The target is the ascorbate-specific PTS system EIIA component from Eubacteriales.

Target sequence: MITDFLNEKTIQLKVKAVDREDAIRKAAACLVEEKKIKQDYIEQMIEALHKFGPYIVVIPGIALAHAEAGSTVMEECMSMMTLKEPIAFGHESNDPVSVVIVIASNTKDKHLEVLMDMSKLLMKKEFIQLLNESEDVNEILNYFKIEEEKK

Starting minibinder sequence: MSVEERLEELIEELLELARNDGSPEEVKKVMRKAVKLSVEEKDFKFVYHRLYDAAEKESDPEIAKRIAFIIQVVSMYFINYLAEKEREKQ

Co-folded model of the target and the binder:
Amino acid sequence: MITDFLNEKTIQLKVKAVDREDAIRKAAACLVEEKKIKQDYIEQMIEALHKFGPYIVVIPGIALAHAEAGSTVMEECMSMMTLKEPIAFGHESNDPVSVVIVIASNTKDKHLEVLMDMSKLLMKKEFIQLLNESEDVNEILNYFKIEEEKK
Amino acid sequence: MSVEERLEELIEELLELARNDGSPEEVKKVMRKAVKLSVEEKDFKFVYHRLYDAAEKESDPEIAKRIAFIIQVVSMYFINYLAEKEREKQ
């Protein structure tokens, strides 16, 4: 469940970042601090971004950052960060980005499951509006609780 | 030819590009074809699992890394495709 991964330590709201690399590093830093991922996982995310461009900007305004499942991930985890000012990631149609979500998994099947679950939420207009407007972590956590109860 | 047979041809093309260090632009073109043909979730899961199986069997660590990047990017192309299709309905 997404609520198993997100809490006050892994959700950051209205953060200032200077560019897309800084945004990814800041979004993932809490996971390194909690020893859930190694720093190498962050570098892997940035390496793929440089090689393939901003493929992680999957819908207008939202980047879904991830890297290879493997030994740089100590346990399944997620972080979510909203930006005080939107940042250009270089995506032709989905820029600028105002939300960066980091997903890390150490198994391939769980990784796909979490990506698909998150993608379904990102298609909901009210969730996108909540992410763009909220300044209260508890609003976001309560939204996830309500959505999980509907299942 | 079945959808799965067509997807297997595209998957083999992606794997050949990984083996030969094909350009990102060539890789992206094949990824887009595979995503467009994968109109259902089960079709994409077929692509995903086949690519992961290939990465696990691969003994060359550089080729395995290239396959892993392909899996990462094609997964996001599929999510983007689903989101665009959803927006077209609105």

No binding measurements enter this account; every structure and effect is predicted.

The first mutant combines A68T and M76G in binder helix 4. A68 touches target E68, and M76 lies against target Y55, V58, L64, H66 and L115. Once these mutations are adopted, the binder is predicted to bind more tightly, and the mutant becomes the parent sequence. T68 keeps its contact, while G76 only grazes the target. Binder Q72, N80 and A83 gain contacts with target Y55, N94 and I59, respectively. Removing methionine may let the helix settle better, although neither mutation is tested alone.

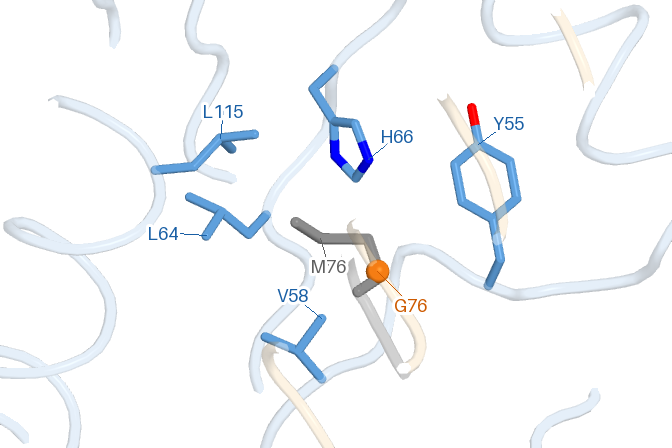
M76G near target Y55, V58, L64, H66 and L115, with the old side chain gray, the new one orange and target residues blue. The close-ups each come from a single predicted structure, whose polar contacts are dashed; the description keeps to bonds found in a majority of the models.

Q72H and N80F replace two helix 4 amides, which hydrogen-bond to target Y55 and N94, respectively. Here the pair sharply lowers predicted binding and is discarded. H72 still touches target Y55, A67 and E68, and F80 touches target V58, but both of those hydrogen bonds disappear. The lost bonds or the bulkier rings could be responsible.

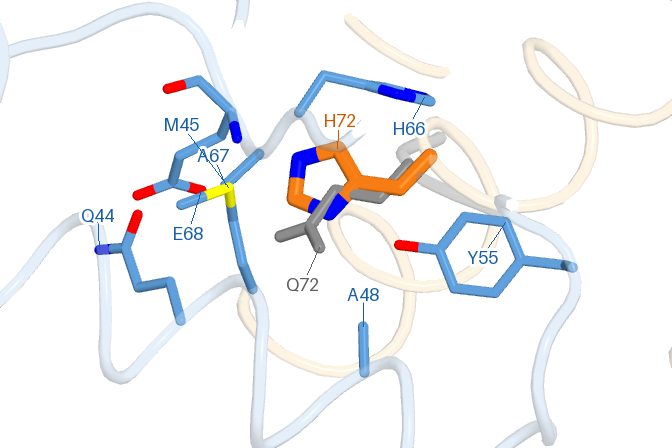
Q72H beside target Y55, H66, A67 and E68.

Q72P alone alters the glutamine that contacts target Y55, A67 and E68 and makes a backbone hydrogen bond with target H66. Predicted affinity is essentially unchanged, and the parent sequence stays. Proline keeps the backbone bond and rests against target H66, A67 and E68. The bond to Y55 thus appears dispensable, though gains and losses elsewhere may cancel.

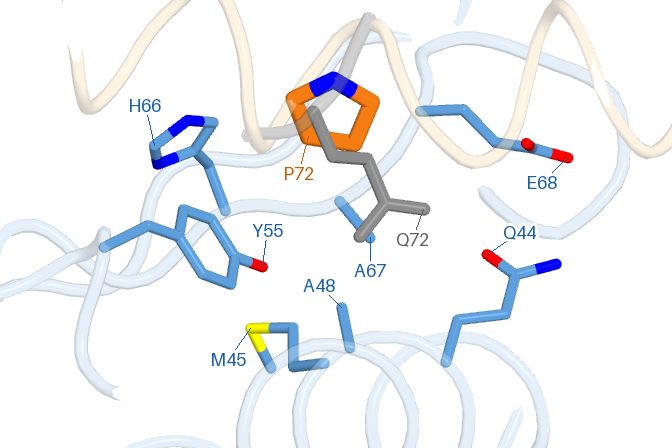
Q72P with target Y55, H66, A67 and E68.

The next mutant carries Y48F and V73L. In helix 3, Y48 touches target K108 and L112 and hydrogen-bonds to the K108 backbone; in helix 4, V73 meets target F52 and Y55. With these mutations, predicted binding goes down, so neither is kept. F48 additionally reaches target H111 and L115 but lacks the hydroxyl for the hydrogen bond, while L73 keeps the same partners. The missing bond is a plausible cause, as is crowding by leucine.

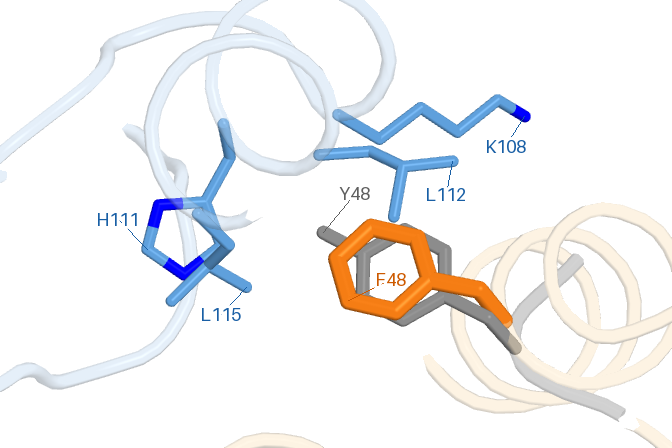
Y48F among target K108, H111, L112 and L115.

H49D and T68G change a helix 3 histidine hydrogen-bonded to target D109 and the threonine touching target E68. The resulting binder is predicted to hold the target more tightly and becomes the parent sequence. D49 forms a salt bridge with target K108, despite lying near the like-charged target D109, which now pairs with binder K45. G68 makes little contact. Better charge pairing, reduced bulk at position 68, or both may explain the gain.

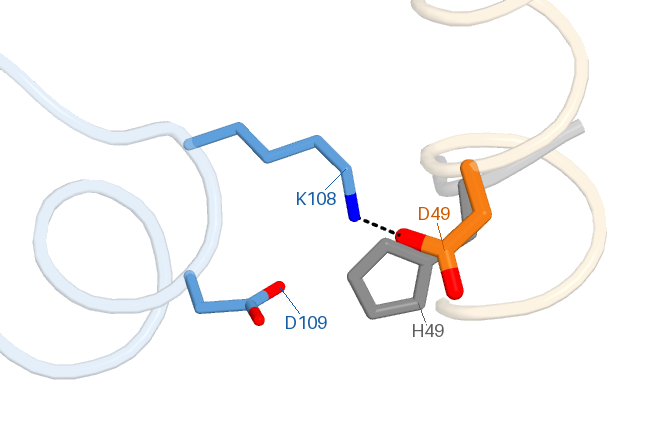
H49D next to target K108 and D109.

E86K and Q90H lie toward the binder's C terminus, where E86 touches target M123 and Q90 brushes target M123 and K125. Here the mutations keep predicted binding steady and are not retained. K86 still meets M123, and H90 has no lasting contact. The contact at position 86 probably depends little on charge.

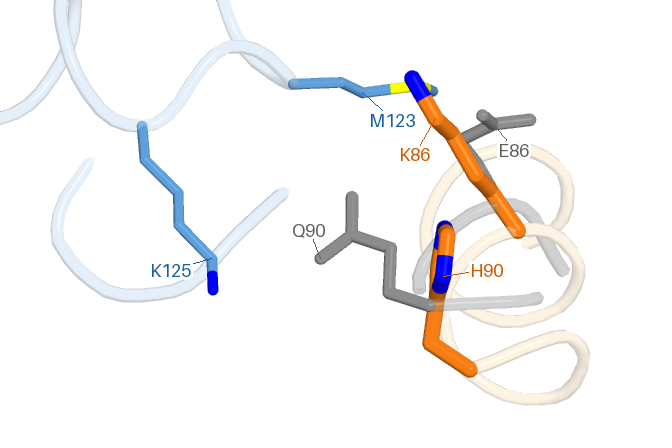
E86K and Q90H near target M123 and K125.

K28L and K45P remove two lysines: K28 in helix 2 lies against target F52, and K45 in helix 3 pairs with target D109, close to target K108. Predicted affinity is reduced, and the parent sequence stands. L28 still touches F52, while P45 meets target L112 without the salt bridge. Proline may also disturb the helix, but its effect cannot be separated from that of K28L.

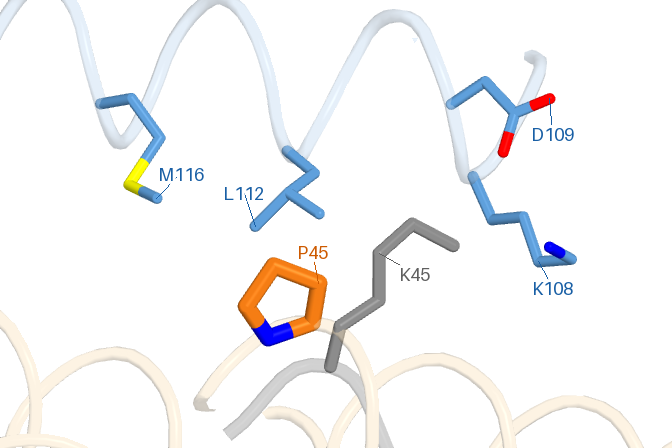
K45P with target K108, D109, L112 and M116.

Q72P is now made in the parent sequence containing D49 and G68, where Q72 hydrogen-bonds to target Y55 and the target Q44 backbone, besides contacting target H66, A67 and E68. In this background, predicted binding goes up, and the mutation is carried forward. P72 keeps the backbone bond with H66 and nestles against H66 and A67, while binder F69 gains target Q44. Since the same mutation was neutral earlier, its benefit seems to depend on context, perhaps on glycine one helical turn away.

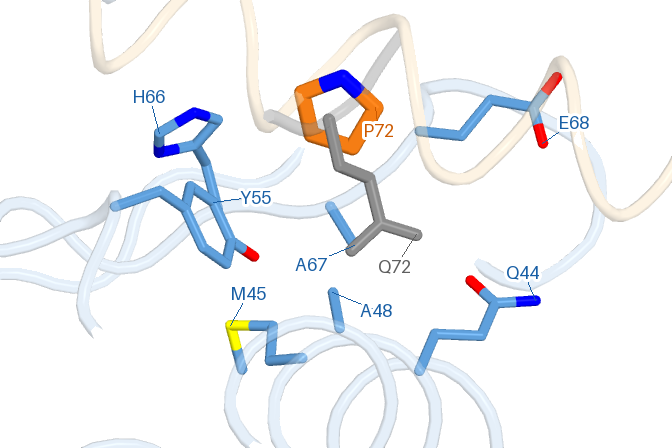
Q72P near target Q44, Y55, H66 and A67.

M31F and I71L alter a helix 2 methionine touching target F52 and a helix 4 isoleucine that grazes target E68. With both in place, the binder is predicted to bind much more loosely, and they are dropped. L71 contacts E68 more fully, but F31 and binder K28 both lose F52, and binder Y48 loses its hydrogen bond. Changes so widely spread suggest a shift in how the binder sits.

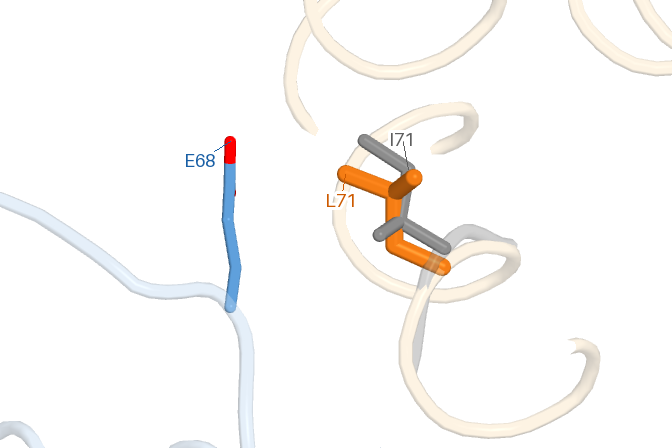
I71L beside target E68.

M31H and I71E revisit the same positions, next to target F52 and E68. Here the mutations greatly lower predicted binding and are set aside. H31 makes no stable contact, binder K28 again loses F52, and E71 only skims E68. A ring may fit poorly at position 31, or isoleucine may be needed to support the binder's fold.

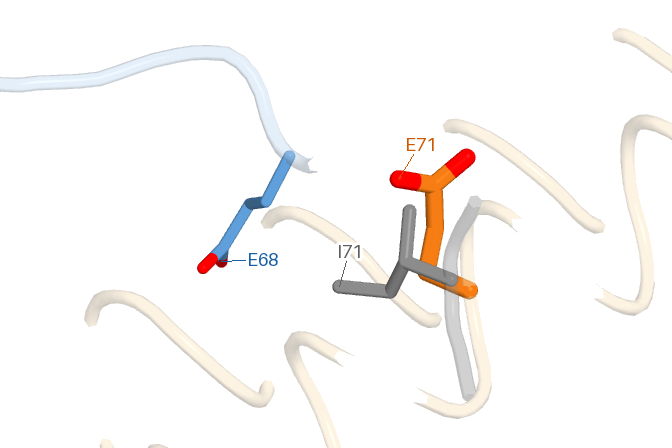
I71E beside target E68.

V73T and Q90K replace the valine against target F52 and Y55 and the terminal glutamine that brushes target K125. Predicted affinity is about the same, leaving the parent sequence in place. T73 keeps both aromatic partners, probably because threonine resembles valine in shape, and K90 makes no persistent contact.

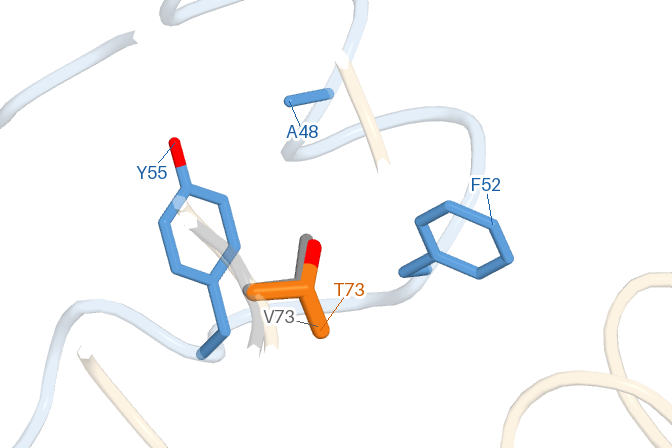
V73T with target A48, F52 and Y55.

K28H and M31Q change two helix 2 residues that touch target F52. With this pair, predicted binding stays put, and neither is adopted. H28 touches F52 and hydrogen-bonds to its backbone, whereas Q31 loses contact. Unless H28 compensates, losing the M31 contact is therefore unlikely to explain by itself the large declines seen with M31F and M31H.

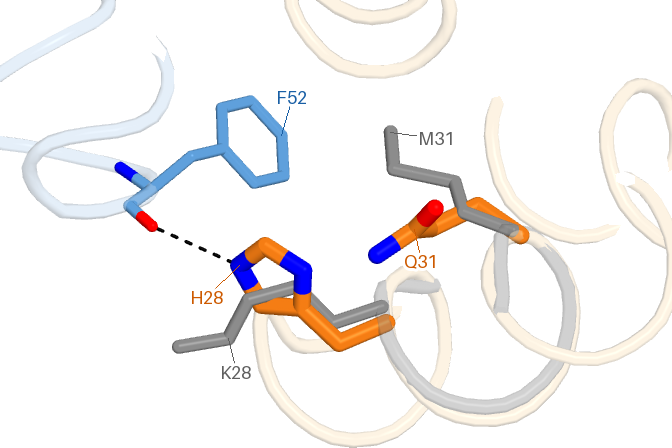
K28H and M31Q around target F52.

K28L is next paired with Y52W. K28 touches target F52, while binder Y52, in helix 3, contacts target E68 and K108 and hydrogen-bonds to the target A69 backbone. This mutant is predicted to bind far more loosely and is discarded. L28 keeps its contact, but W52 lies against target T107 and K108, losing E68 and A69. The binder's Y48 hydrogen bond and D49 salt bridge also vanish. Tryptophan may be too large here, though K28L could contribute.

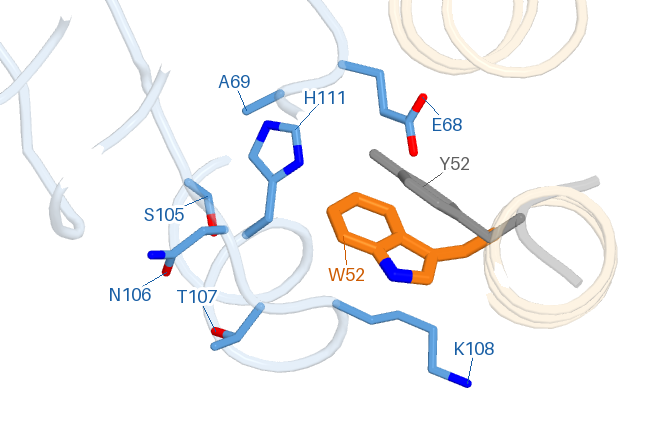
Y52W among target E68, A69, T107 and K108.

Y48W alone replaces the tyrosine that touches target K108 and L112 and hydrogen-bonds to the K108 backbone. Here the mutation leaves predicted binding level, and the parent sequence is retained. W48 preserves these interactions and adds target H111. Unlike phenylalanine, tryptophan can donate a hydrogen bond, which supports the inference that a donor matters more than added contact.

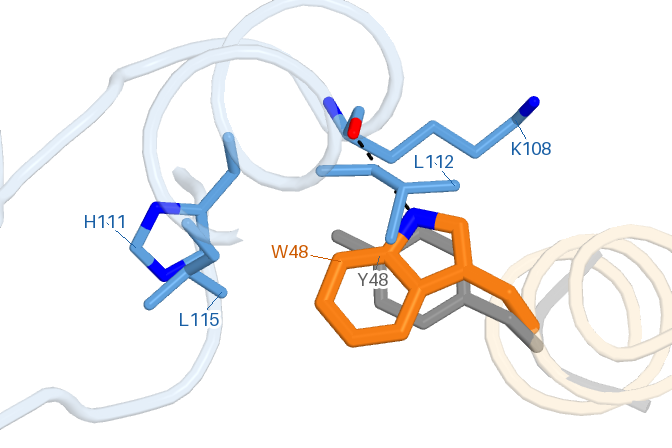
Y48W among target K108, H111, L112 and L115.

F69I changes a helix 4 residue resting on target Q44, E47 and A48. Predicted affinity is little changed, and the mutation is not kept. I69 trades Q44 for target F52, suggesting that this site does not require an aromatic ring.

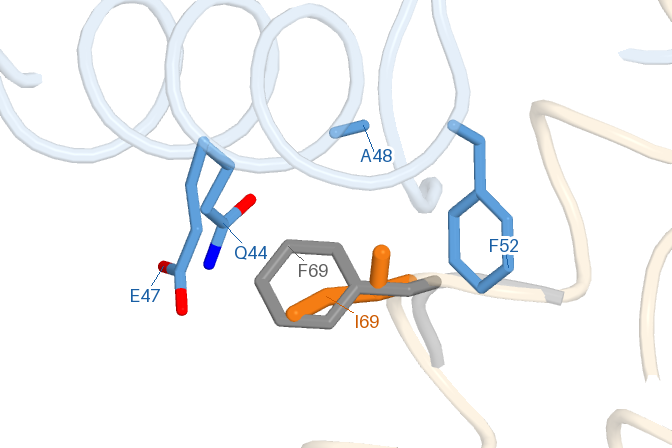
F69I with target Q44, E47, A48 and F52.

P72Y and Y77M alter the proline against target H66 and A67 and a helix 4 tyrosine touching target Y55. With these mutations, predicted binding falls steeply, so the parent sequence stays. Y72 retains H66 but loses A67, and M77 has no lasting contact. Excess bulk at position 72 or the lost aromatic contact at position 77 could account for the decline.

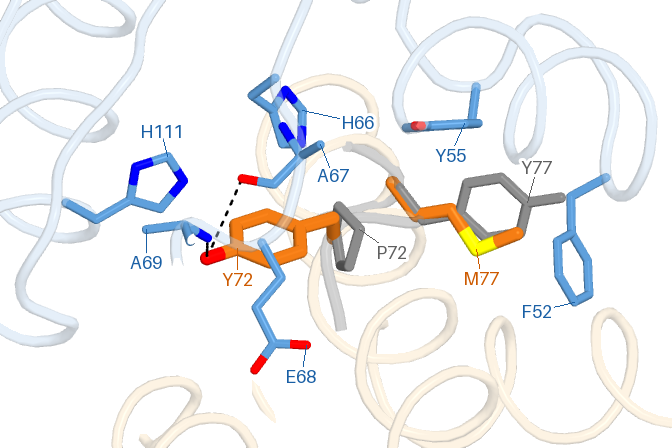
P72Y and Y77M near target Y55, H66 and A67.

The best design carries H49D, A68G, Q72P and M76G. It is predicted to bind far better than the starting binder, with a confidently modelled interface.

Final sequence: MSVEERLEELIEELLELARNDGSPEEVKKVMRKAVKLSVEEKDFKFVYDRLYDAAEKESDPEIAKRIGFIIPVVSGYFINYLAEKEREKQ

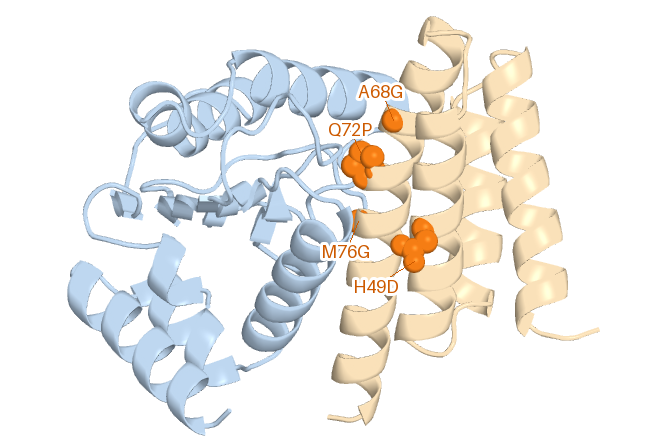
The final complex, with the target pale blue, the binder pale orange and side chains that differ from the start as orange spheres.

Overall, the predictions favor compact residues where binder helix 4 passes the target's H66–E68 loop: glycine at positions 68 and 76, with proline at 72. Larger binder residues surround them, with P24, V27, K28 and M31 covering target F52, V73 and Y77 meeting target Y55, and F78 and I79 contacting target M116 and L115. Position 69 accepts phenylalanine or isoleucine, position 73 accepts valine or threonine, and positions 86 and 90 appear permissive.

Along helix 3, the favored arrangement is an aromatic hydrogen-bond donor at 48, tyrosine at 52, and the complementary charges of K45 and D49 facing target D109 and K108. Asparagine at binder position 80 supplies a hydrogen bond to target N94. Although the evidence comes from double mutants, the predictions argue against aromatic rings at binder positions 31, 72 and 80, proline at 45, tryptophan at 52, leucine at 28, and replacing I71 or Y77.